Side-chain changes in a minibinder against a putative pterin-4-alpha-carbinolamine dehydratase

The target, a putative bacterial pterin-4-alpha-carbinolamine dehydratase: MKRLSEYPCAATPKGAPKLTDEQQRELVQQIVDWQIELNSGTAQLSRVYQVDNFVQAMAFANQITLIAEDGNHHPALLVEWGRIRVSWWSHSIGGLHLNDFVMAAKTDEIYNAL

The starting binder, 76 residues long: DDSVFEKHPDEKSALIRFPPDSSKDVAQILTLINRKSGKALVIDYDKDGKVISKTRGSASNFDLEALFKDFSAFPN

Modelled complex:
Amino acid sequence: MKRLSEYPCAATPKGAPKLTDEQQRELVQQIVDWQIELNSGTAQLSRVYQVDNFVQAMAFANQITLIAEDGNHHPALLVEWGRIRVSWWSHSIGGLHLNDFVMAAKTDEIYNAL
Amino acid sequence: DDSVFEKHPDEKSALIRFPPDSSKDVAQILTLINRKSGKALVIDYDKDGKVISKTRGSASNFDLEALFKDFSAFPN
Repeated sequence: MKRLSEYPCAATPKGAPKLTDEQQRELVQQIVDWQIELNSGTAQLSRVYQVDNFVQAMAFANQITLIAEDGNHHPALLVEWGRIRVSWWSHSIGGLHLNDFVMAAKTDEIYNAL
Repeated sequence: DDSVFEKHPDEKSALIRFPPDSSKDVAQILTLINRKSGKALVIDYDKDGKVISKTRGSASNFDLEALFKDFSAFPN
């Protein structure tokens, strides 16, 4: 069985169905440090990572940008001294798709390799 | 024990957003806030990483947490 991080990611097709609440709960258990947040009715995956300083937070953000370009799927990144908050969701459907969970898992692997 | 967070107060924040592909030449927006100086800088980049524009402002005019969470801030 493949880990989430091993799945390919591509831009979420317009009109793809949003994941159900049950599907989201099952998938988020595979990325235990992530939270599902509702912001203005849009479900988003969010995690805060701890790093050493602002430079290291920016370096991590740049590595996330590389996987985002490769997968044609992009996050929001809030970089502060010693921490970075990352959010994934699918713009095209206004919610969560498998791609978002895959990217969250890939983001975790970048962090764990630091 | 000092922690990394206690050695250097958080003076800077950077928000990186990627507008949807549908409406403009802008592929990435960097919003940089310096809380000590009270200044902000917004840089728009194209898909090749080239600077399209730089806009200066006041840090107090930006709520980075709200912008981080608000997908609707981009044009539909």

The site centers on the target strand from Ala76 to Glu80, with the target's helical residues Phe54 and Thr65, its strand residue Arg85, and its loop residues His74, Pro75, Trp89 and His91 around it. The binder pairs its first strand with the target's through backbone hydrogen bonds and lays its second helix against the sheet.

All structures and binding effects here come from a prediction model, with nothing measured at the bench. Each step alters the template, meaning the best design so far, and is compared with it. Changed residues always belong to the binder.

1. What follows from alanine in place of Ser22, a loop residue with no lasting target contact? The change is predicted to be neutral, and the template stays. Alanine makes no steady contact either. Elsewhere, the hydrogen bond from binder Ser13 to target Glu80 disappears at no apparent cost.

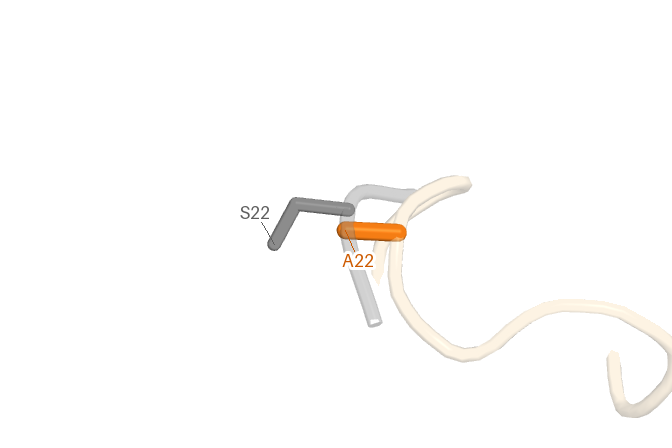
Alanine (orange) in place of Ser22 (gray), with no target residue, otherwise shown in blue, near enough to draw. Only one of the repeated predictions is pictured each time, with dashes for its possible hydrogen bonds; the description keeps to bonds found in a majority of the models.

2. Ser13, in the binder's first strand, hydrogen-bonds to target Glu80. How does alanine in its place fare? The design ranks better and becomes the template. Ala13 only grazes target Phe54, Val79 and Glu80, so new contacts hardly explain the gain. Possibly the serine's hydrogen bond does not repay the cost of taking its hydroxyl out of water.

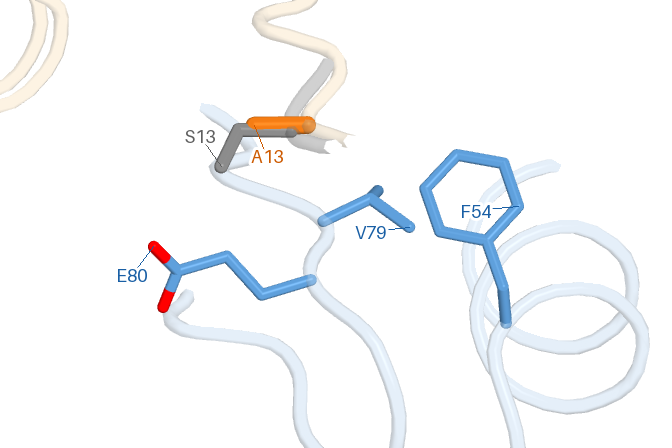
Alanine in place of Ser13, with target Phe54, Val79 and Glu80.

3. Further along that strand, Phe18 rests against target Thr65, His74 and Pro75. What does methionine in its place do? It is computed to be strongly unfavorable, and Phe18 stays. Methionine reaches target Thr65, Ala68 and His74 but misses Pro75. A flexible chain, though hydrophobic, probably cannot reproduce the broad face of a ring.

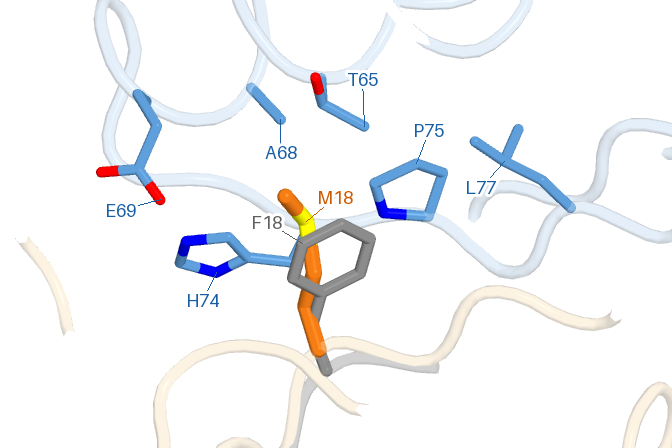
Methionine in place of Phe18, with target Thr65, Ala68, His74 and Pro75.

4. What happens with leucine in place of each of Ile16, Phe18 and Phe71, plus glycine in place of Lys69? Ile16 touches target Leu77 and pairs with its backbone, while Phe18 meets target Thr65, His74 and Pro75. Lys69 lies against target Asn39, and Phe71 contacts target Thr42 and Trp89, with a backbone hydrogen bond to His91. The design ranks far worse and is dropped. The binder can no longer be placed reliably, so new contacts cannot be read. Losing two rings and putting glycine in a helix could both matter, but no single change can be blamed.

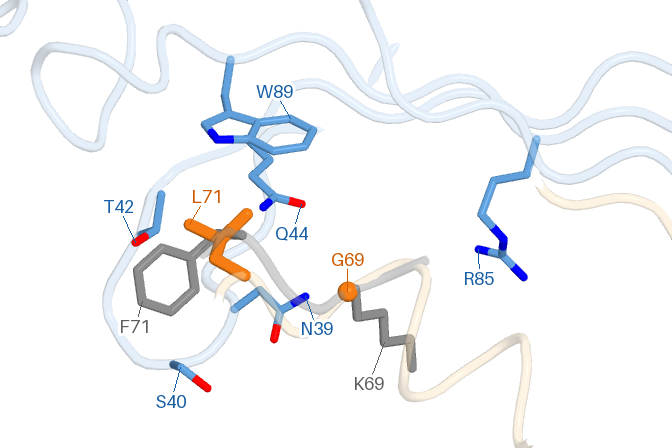
Leucine in place of Phe71 and glycine in place of Lys69, with target Asn39, Thr42, Gln44 and Trp89.

5. Binder Ala14 pairs backbone to backbone with target Val79. What is the effect of leucine in its place? It is predicted to be deleterious, so alanine remains. Leucine keeps the pairing and reaches target Met58, but binder Phe18 loses touch with target Thr65. The extra bulk may nudge the strand, making one contact at the expense of another.

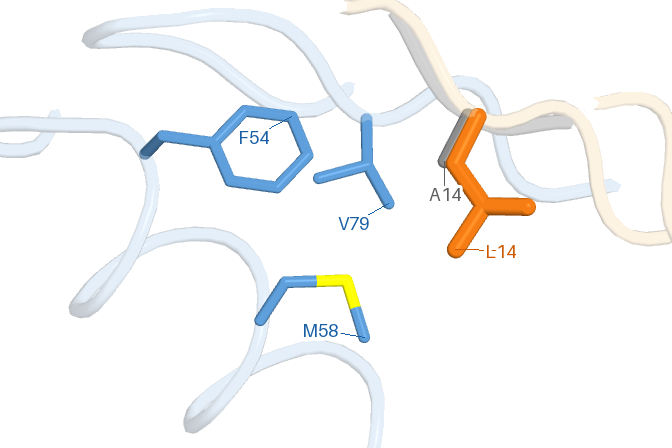
Leucine in place of Ala14, with target Phe54, Met58 and Val79.

6. On its own, how does leucine do in place of Phe18, the ring against target Thr65, His74 and Pro75? It ranks far worse and is not kept. Leucine holds only His74, while binder Pro20 parts from target His91 and binder Phe68 from target Val86. The ring seems to help seat its neighbors as well as fill its own site.

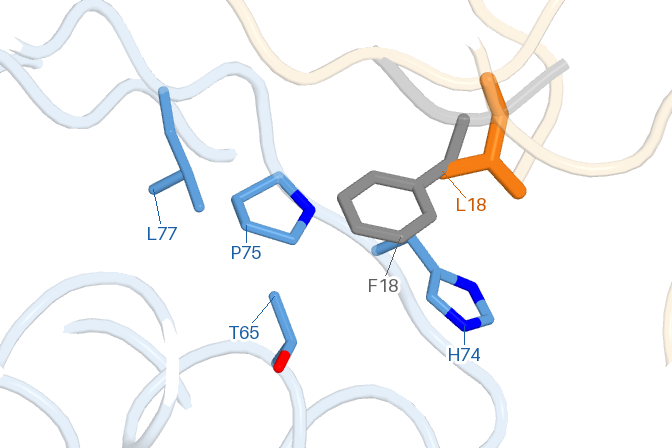
Leucine in place of Phe18, with target Thr65, His74, Pro75 and Leu77.

7. What about leucine in place of Ala73, a loop residue that does not consistently meet the target? The change is computed to be neutral and is left out. Leucine finds no stable partner, which probably explains why more hydrophobic surface adds nothing. A contact appears between binder Asp10 and target Trp81 without moving the ranking.

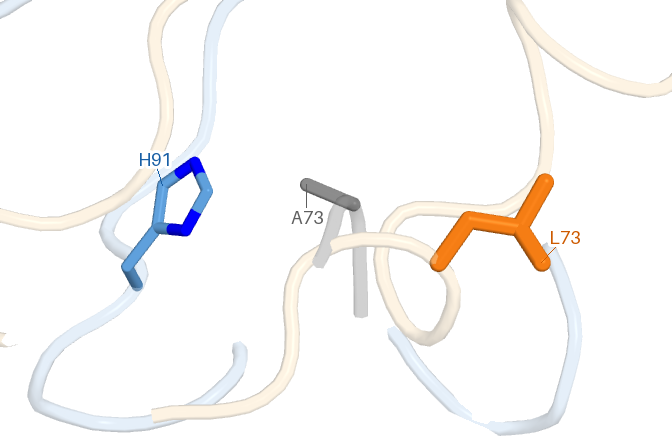
Leucine in place of Ala73, with target His91.

8. Glu65, in the binder's second helix, forms a salt bridge with target Arg85. How does aspartate in its place compare? It ranks about the same, and the template keeps glutamate. Aspartate makes the same bridge, presumably because the long, flexible arginine can accommodate an acid one methylene shorter.

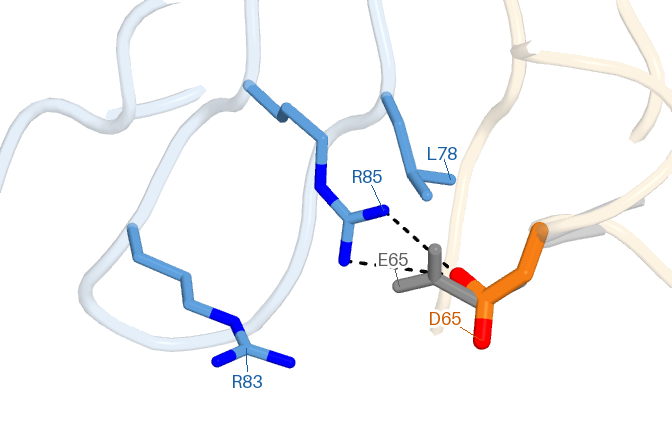
Aspartate in place of Glu65, with target Leu78, Arg83 and Arg85.

9. What comes of valine in place of Lys12, a first-strand residue leaning on target Phe54? The change is predicted to be beneficial and enters the template. Valine still touches Phe54, and binder Pro9, Asp10 and Ala13 now settle against target Phe54, Trp81 and Glu80, respectively. Beta-branched side chains favor strand conformations, so valine may steady this segment while giving the target's ring a compact nonpolar partner.

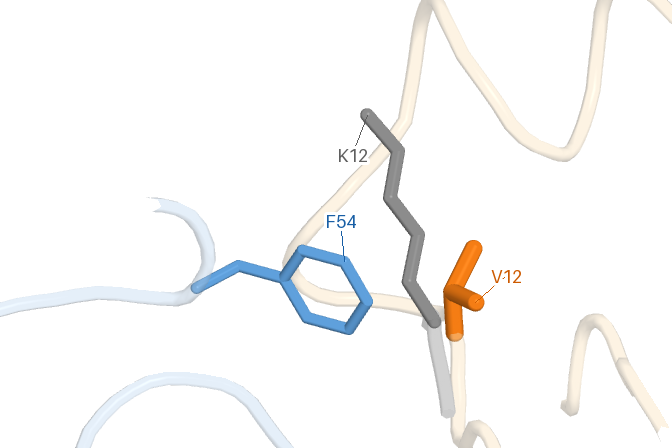
Valine in place of Lys12, with target Phe54.

10. What does glutamate do in place of Asp25, which sits in a loop away from the target? The predicted effect is neutral, and the template is unchanged. Glutamate also stays clear of the interface and carries the same charge, so the target probably sees little difference.

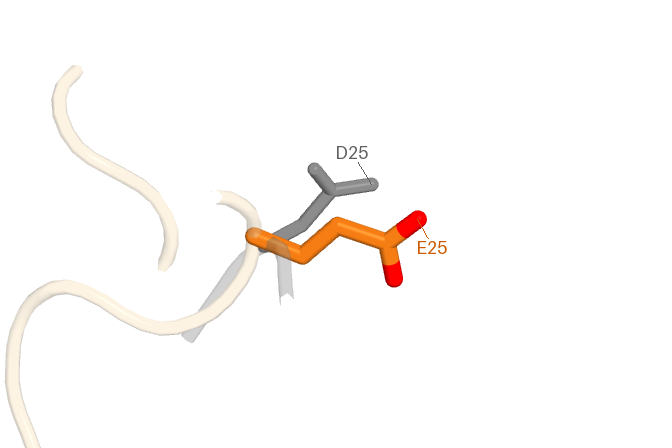
Glutamate in place of Asp25, with no target residue near enough to draw.

11. How does the binder fare with leucine in place of Ala13, isoleucine in place of Leu15, arginine in place of Ile16 and tyrosine in place of Phe18? In that order, the old strand residues contact target Glu80, Leu78, Leu77 and the patch of Thr65, His74 and Pro75. The set is computed to be highly unfavorable and is discarded. No dependable binding position emerges. Putting a charged arginine beside the target's nonpolar Leu77 is one plausible cause, though the changes cannot be separated.

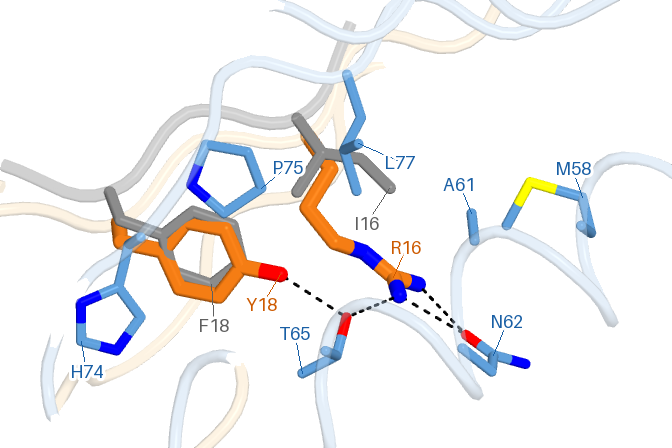
Arginine in place of Ile16 and tyrosine in place of Phe18, with target Met58, Thr65, His74, Pro75 and Leu77.

12. What results from leucine in place of Val12, phenylalanine in place of Leu15, tyrosine in place of Phe18 and glutamine in place of Phe68? The first three touch target Phe54, Leu78 and the Thr65 patch, respectively, while Phe68 spreads from the second helix over target Ala76 to Leu78 and Arg85 to Ser87. The design ranks far worse, and the template stands. The new strand residues keep their partners, and tyrosine adds a hydrogen bond to Thr65, but glutamine retains only Leu78. Binder Ala13, Lys69 and Phe71 also lose contacts with target Glu80, Gln44 and His91. The shrunken footprint at position 68 is a likely contributor, although this step does not isolate it.

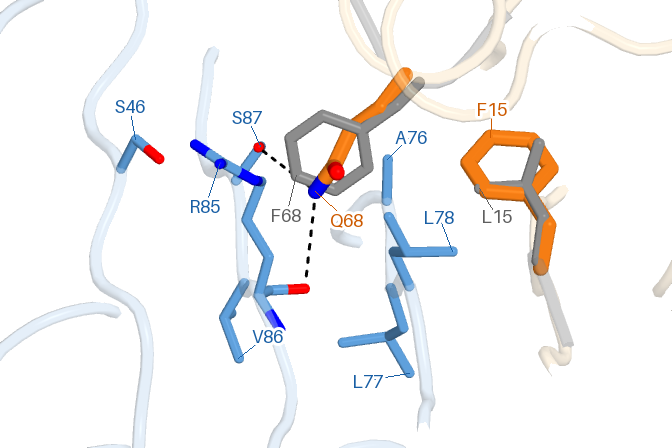
Glutamine in place of Phe68 and phenylalanine in place of Leu15, with target Ala76 to Leu78 and Arg85 to Ser87.

13. What happens with leucine in place of Ala13, alanine in place of Pro19, asparagine in place of Asp48 and tyrosine in place of Phe62? Ala13 touches target Glu80, and the others are loop residues without persistent target contacts. The combination is computed to be favorable, and all four changes join the template. Leu13 lies against Glu80, while the loop positions remain unengaged. Leucine may cover more of the glutamate's nonpolar stem, but the contacts do not show which change is responsible.

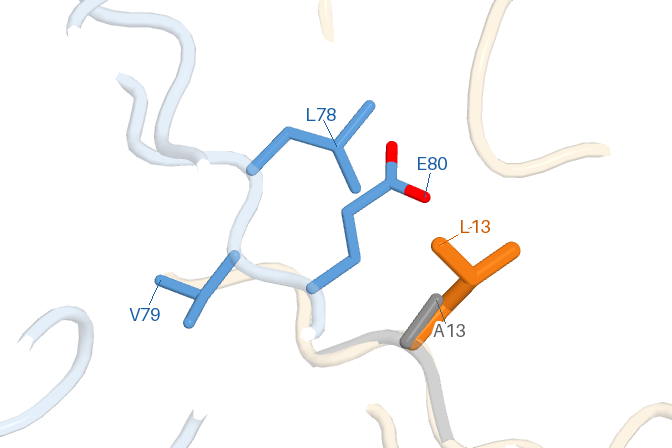
Leucine in place of Ala13, with target Leu78, Val79 and Glu80.

14. What is the effect of glutamate in place of Phe68, which now covers target Ala76, Leu77, Leu78, Arg85 and Ser87? It is predicted to be severely deleterious, and Phe68 stays. The binder shifts, leaving Glu68 near the like charge of target Glu80. Binder Glu65 loses its bridge to target Arg85, and binder Leu64 and Lys69 leave target Leu78 and Asn39. Binder Leu13 and Phe71 pick up Leu78, and Phe71 also meets Arg85, but lost ring packing and charge repulsion probably outweigh these gains.

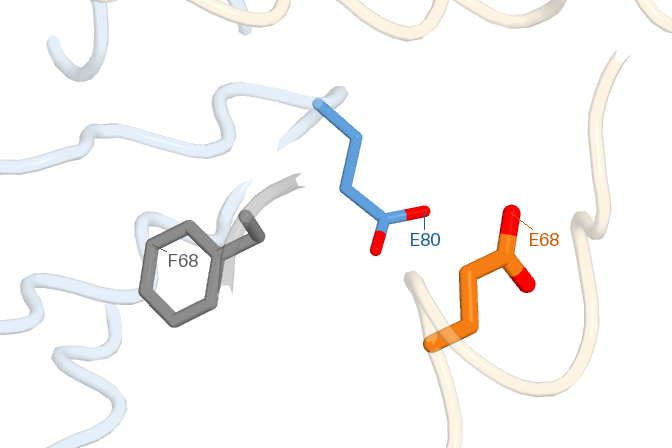
Glutamate in place of Phe68, with target Glu80 and the old binder overlaid on the new pose.

15. What follows from lysine in place of Val12, serine in place of Leu13, proline in place of Ala19 and phenylalanine in place of Tyr62? Val12 touches target Phe54 and Leu13 target Glu80, while the loop residues have no regular target partner. The design ranks far worse and is set aside. Lysine still meets Phe54, but serine merely brushes the target, and binder Pro9 loses Phe54. All four changes restore starting residues, and the result agrees with steps 2 and 9 in suggesting that nonpolar side chains suit positions 12 and 13.

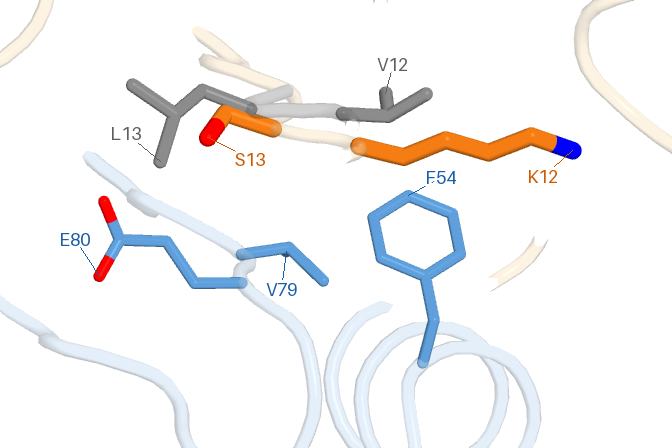
Lysine in place of Val12 and serine in place of Leu13, with target Phe54, Val79 and Glu80.

16. Leu15, in the binder's first strand, sits against target Leu78. How does asparagine in its place fare? It is computed to be very unfavorable, so leucine is retained. Asparagine hydrogen-bonds to the backbone of target Leu77, a residue that binder Phe18 now touches too, but both position 15 and binder Leu64 lose Leu78. A polar bond apparently cannot replace this hydrophobic cluster of leucines.

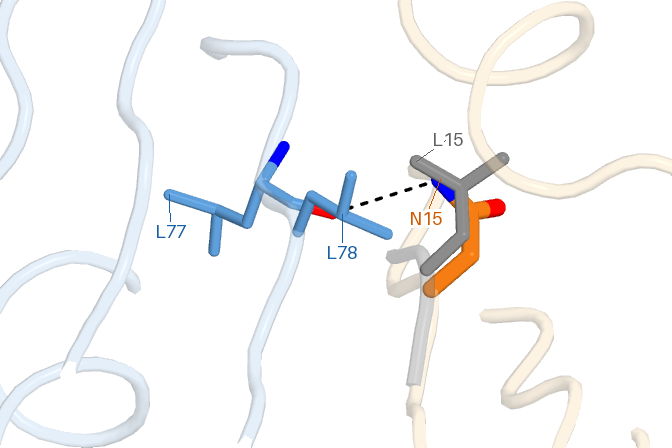
Asparagine in place of Leu15, with target Leu77 and Leu78.

17. Now that the template carries Val12 and Leu13, what does leucine do in place of Phe18, still against target Thr65, His74 and Pro75? The design ranks worse, and Phe18 remains. Leucine touches Thr65 and His74 but misses Pro75. Binder Leu13 and Ile16 gain target Leu78 and Met58, while binder Pro20, Leu64 and Lys69 lose target His91, Leu78 and Asn39. The penalty is smaller than in step 6, perhaps because the rest of the strand is better anchored.

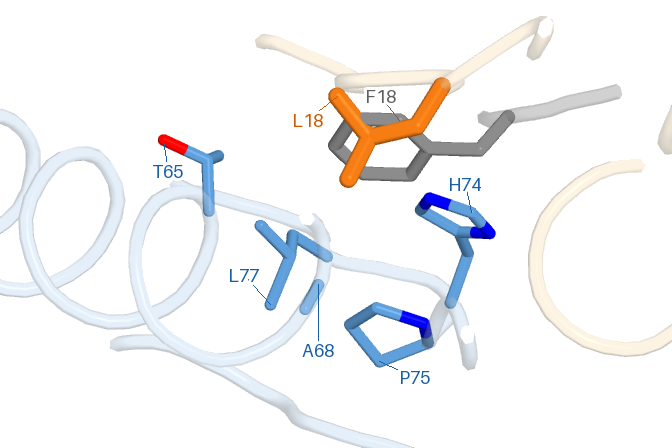
Leucine in place of Phe18, with target Thr65, Ala68, His74 and Pro75.

18. What about threonine in place of Ala14, which pairs with target Val79 and now also touches target Phe54? The change is predicted to be deleterious and is not adopted. The backbone pairing survives, but neither position 14 nor binder Val12 keeps Phe54. Threonine usually suits strands, so this result, together with leucine in step 5, suggests that space here is tight.

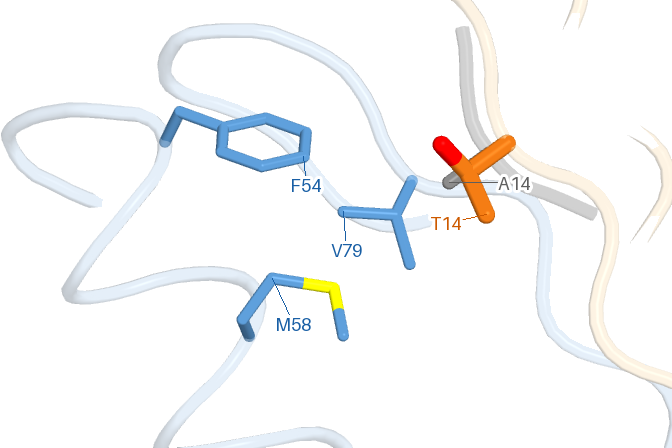
Threonine in place of Ala14, with target Phe54, Met58 and Val79.

The best design overall is the template from step 13: DDSVFEKHPDEVLALIRFAPDSSKDVAQILTLINRKSGKALVIDYDKNGKVISKTRGSASNYDLEALFKDFSAFPN

It differs from the start by Val12, Leu13, Ala19, Asn48 and Tyr62. It ranks far better than the starting binder, and its interface is predicted with confidence.

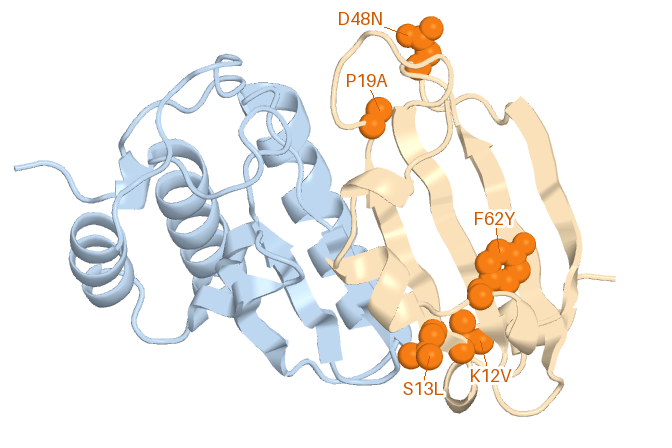
The final complex, with the target pale blue, the binder pale orange and side chains that differ from the start as orange spheres.

Against this target, the predictions favor a binder strand whose positions 14 and 16 pair with the backbone of target Val79 and Leu77, with side chains that are nonpolar and sized to their sites. Valine suits position 12 beside target Phe54, and alanine suits position 13, as may leucine, which appears only alongside other changes. Position 14 does best small, position 15 with a hydrophobic side chain against target Leu78, and position 18 with a phenyl ring spanning target Thr65, His74 and Pro75.

On the binder's second helix, the predictions favor Phe68 across the target sheet and accept either acid at position 65 opposite target Arg85. Binder Ile16 and Phe71 are reasonable to keep, though neither is changed alone. Single changes in loops that lack target contacts bring no computed gain. The predictions weigh against added bulk at position 14, non-aromatic replacements at 18, and polar or charged groups at 15 and 68, even where a new contact or hydrogen bond appears.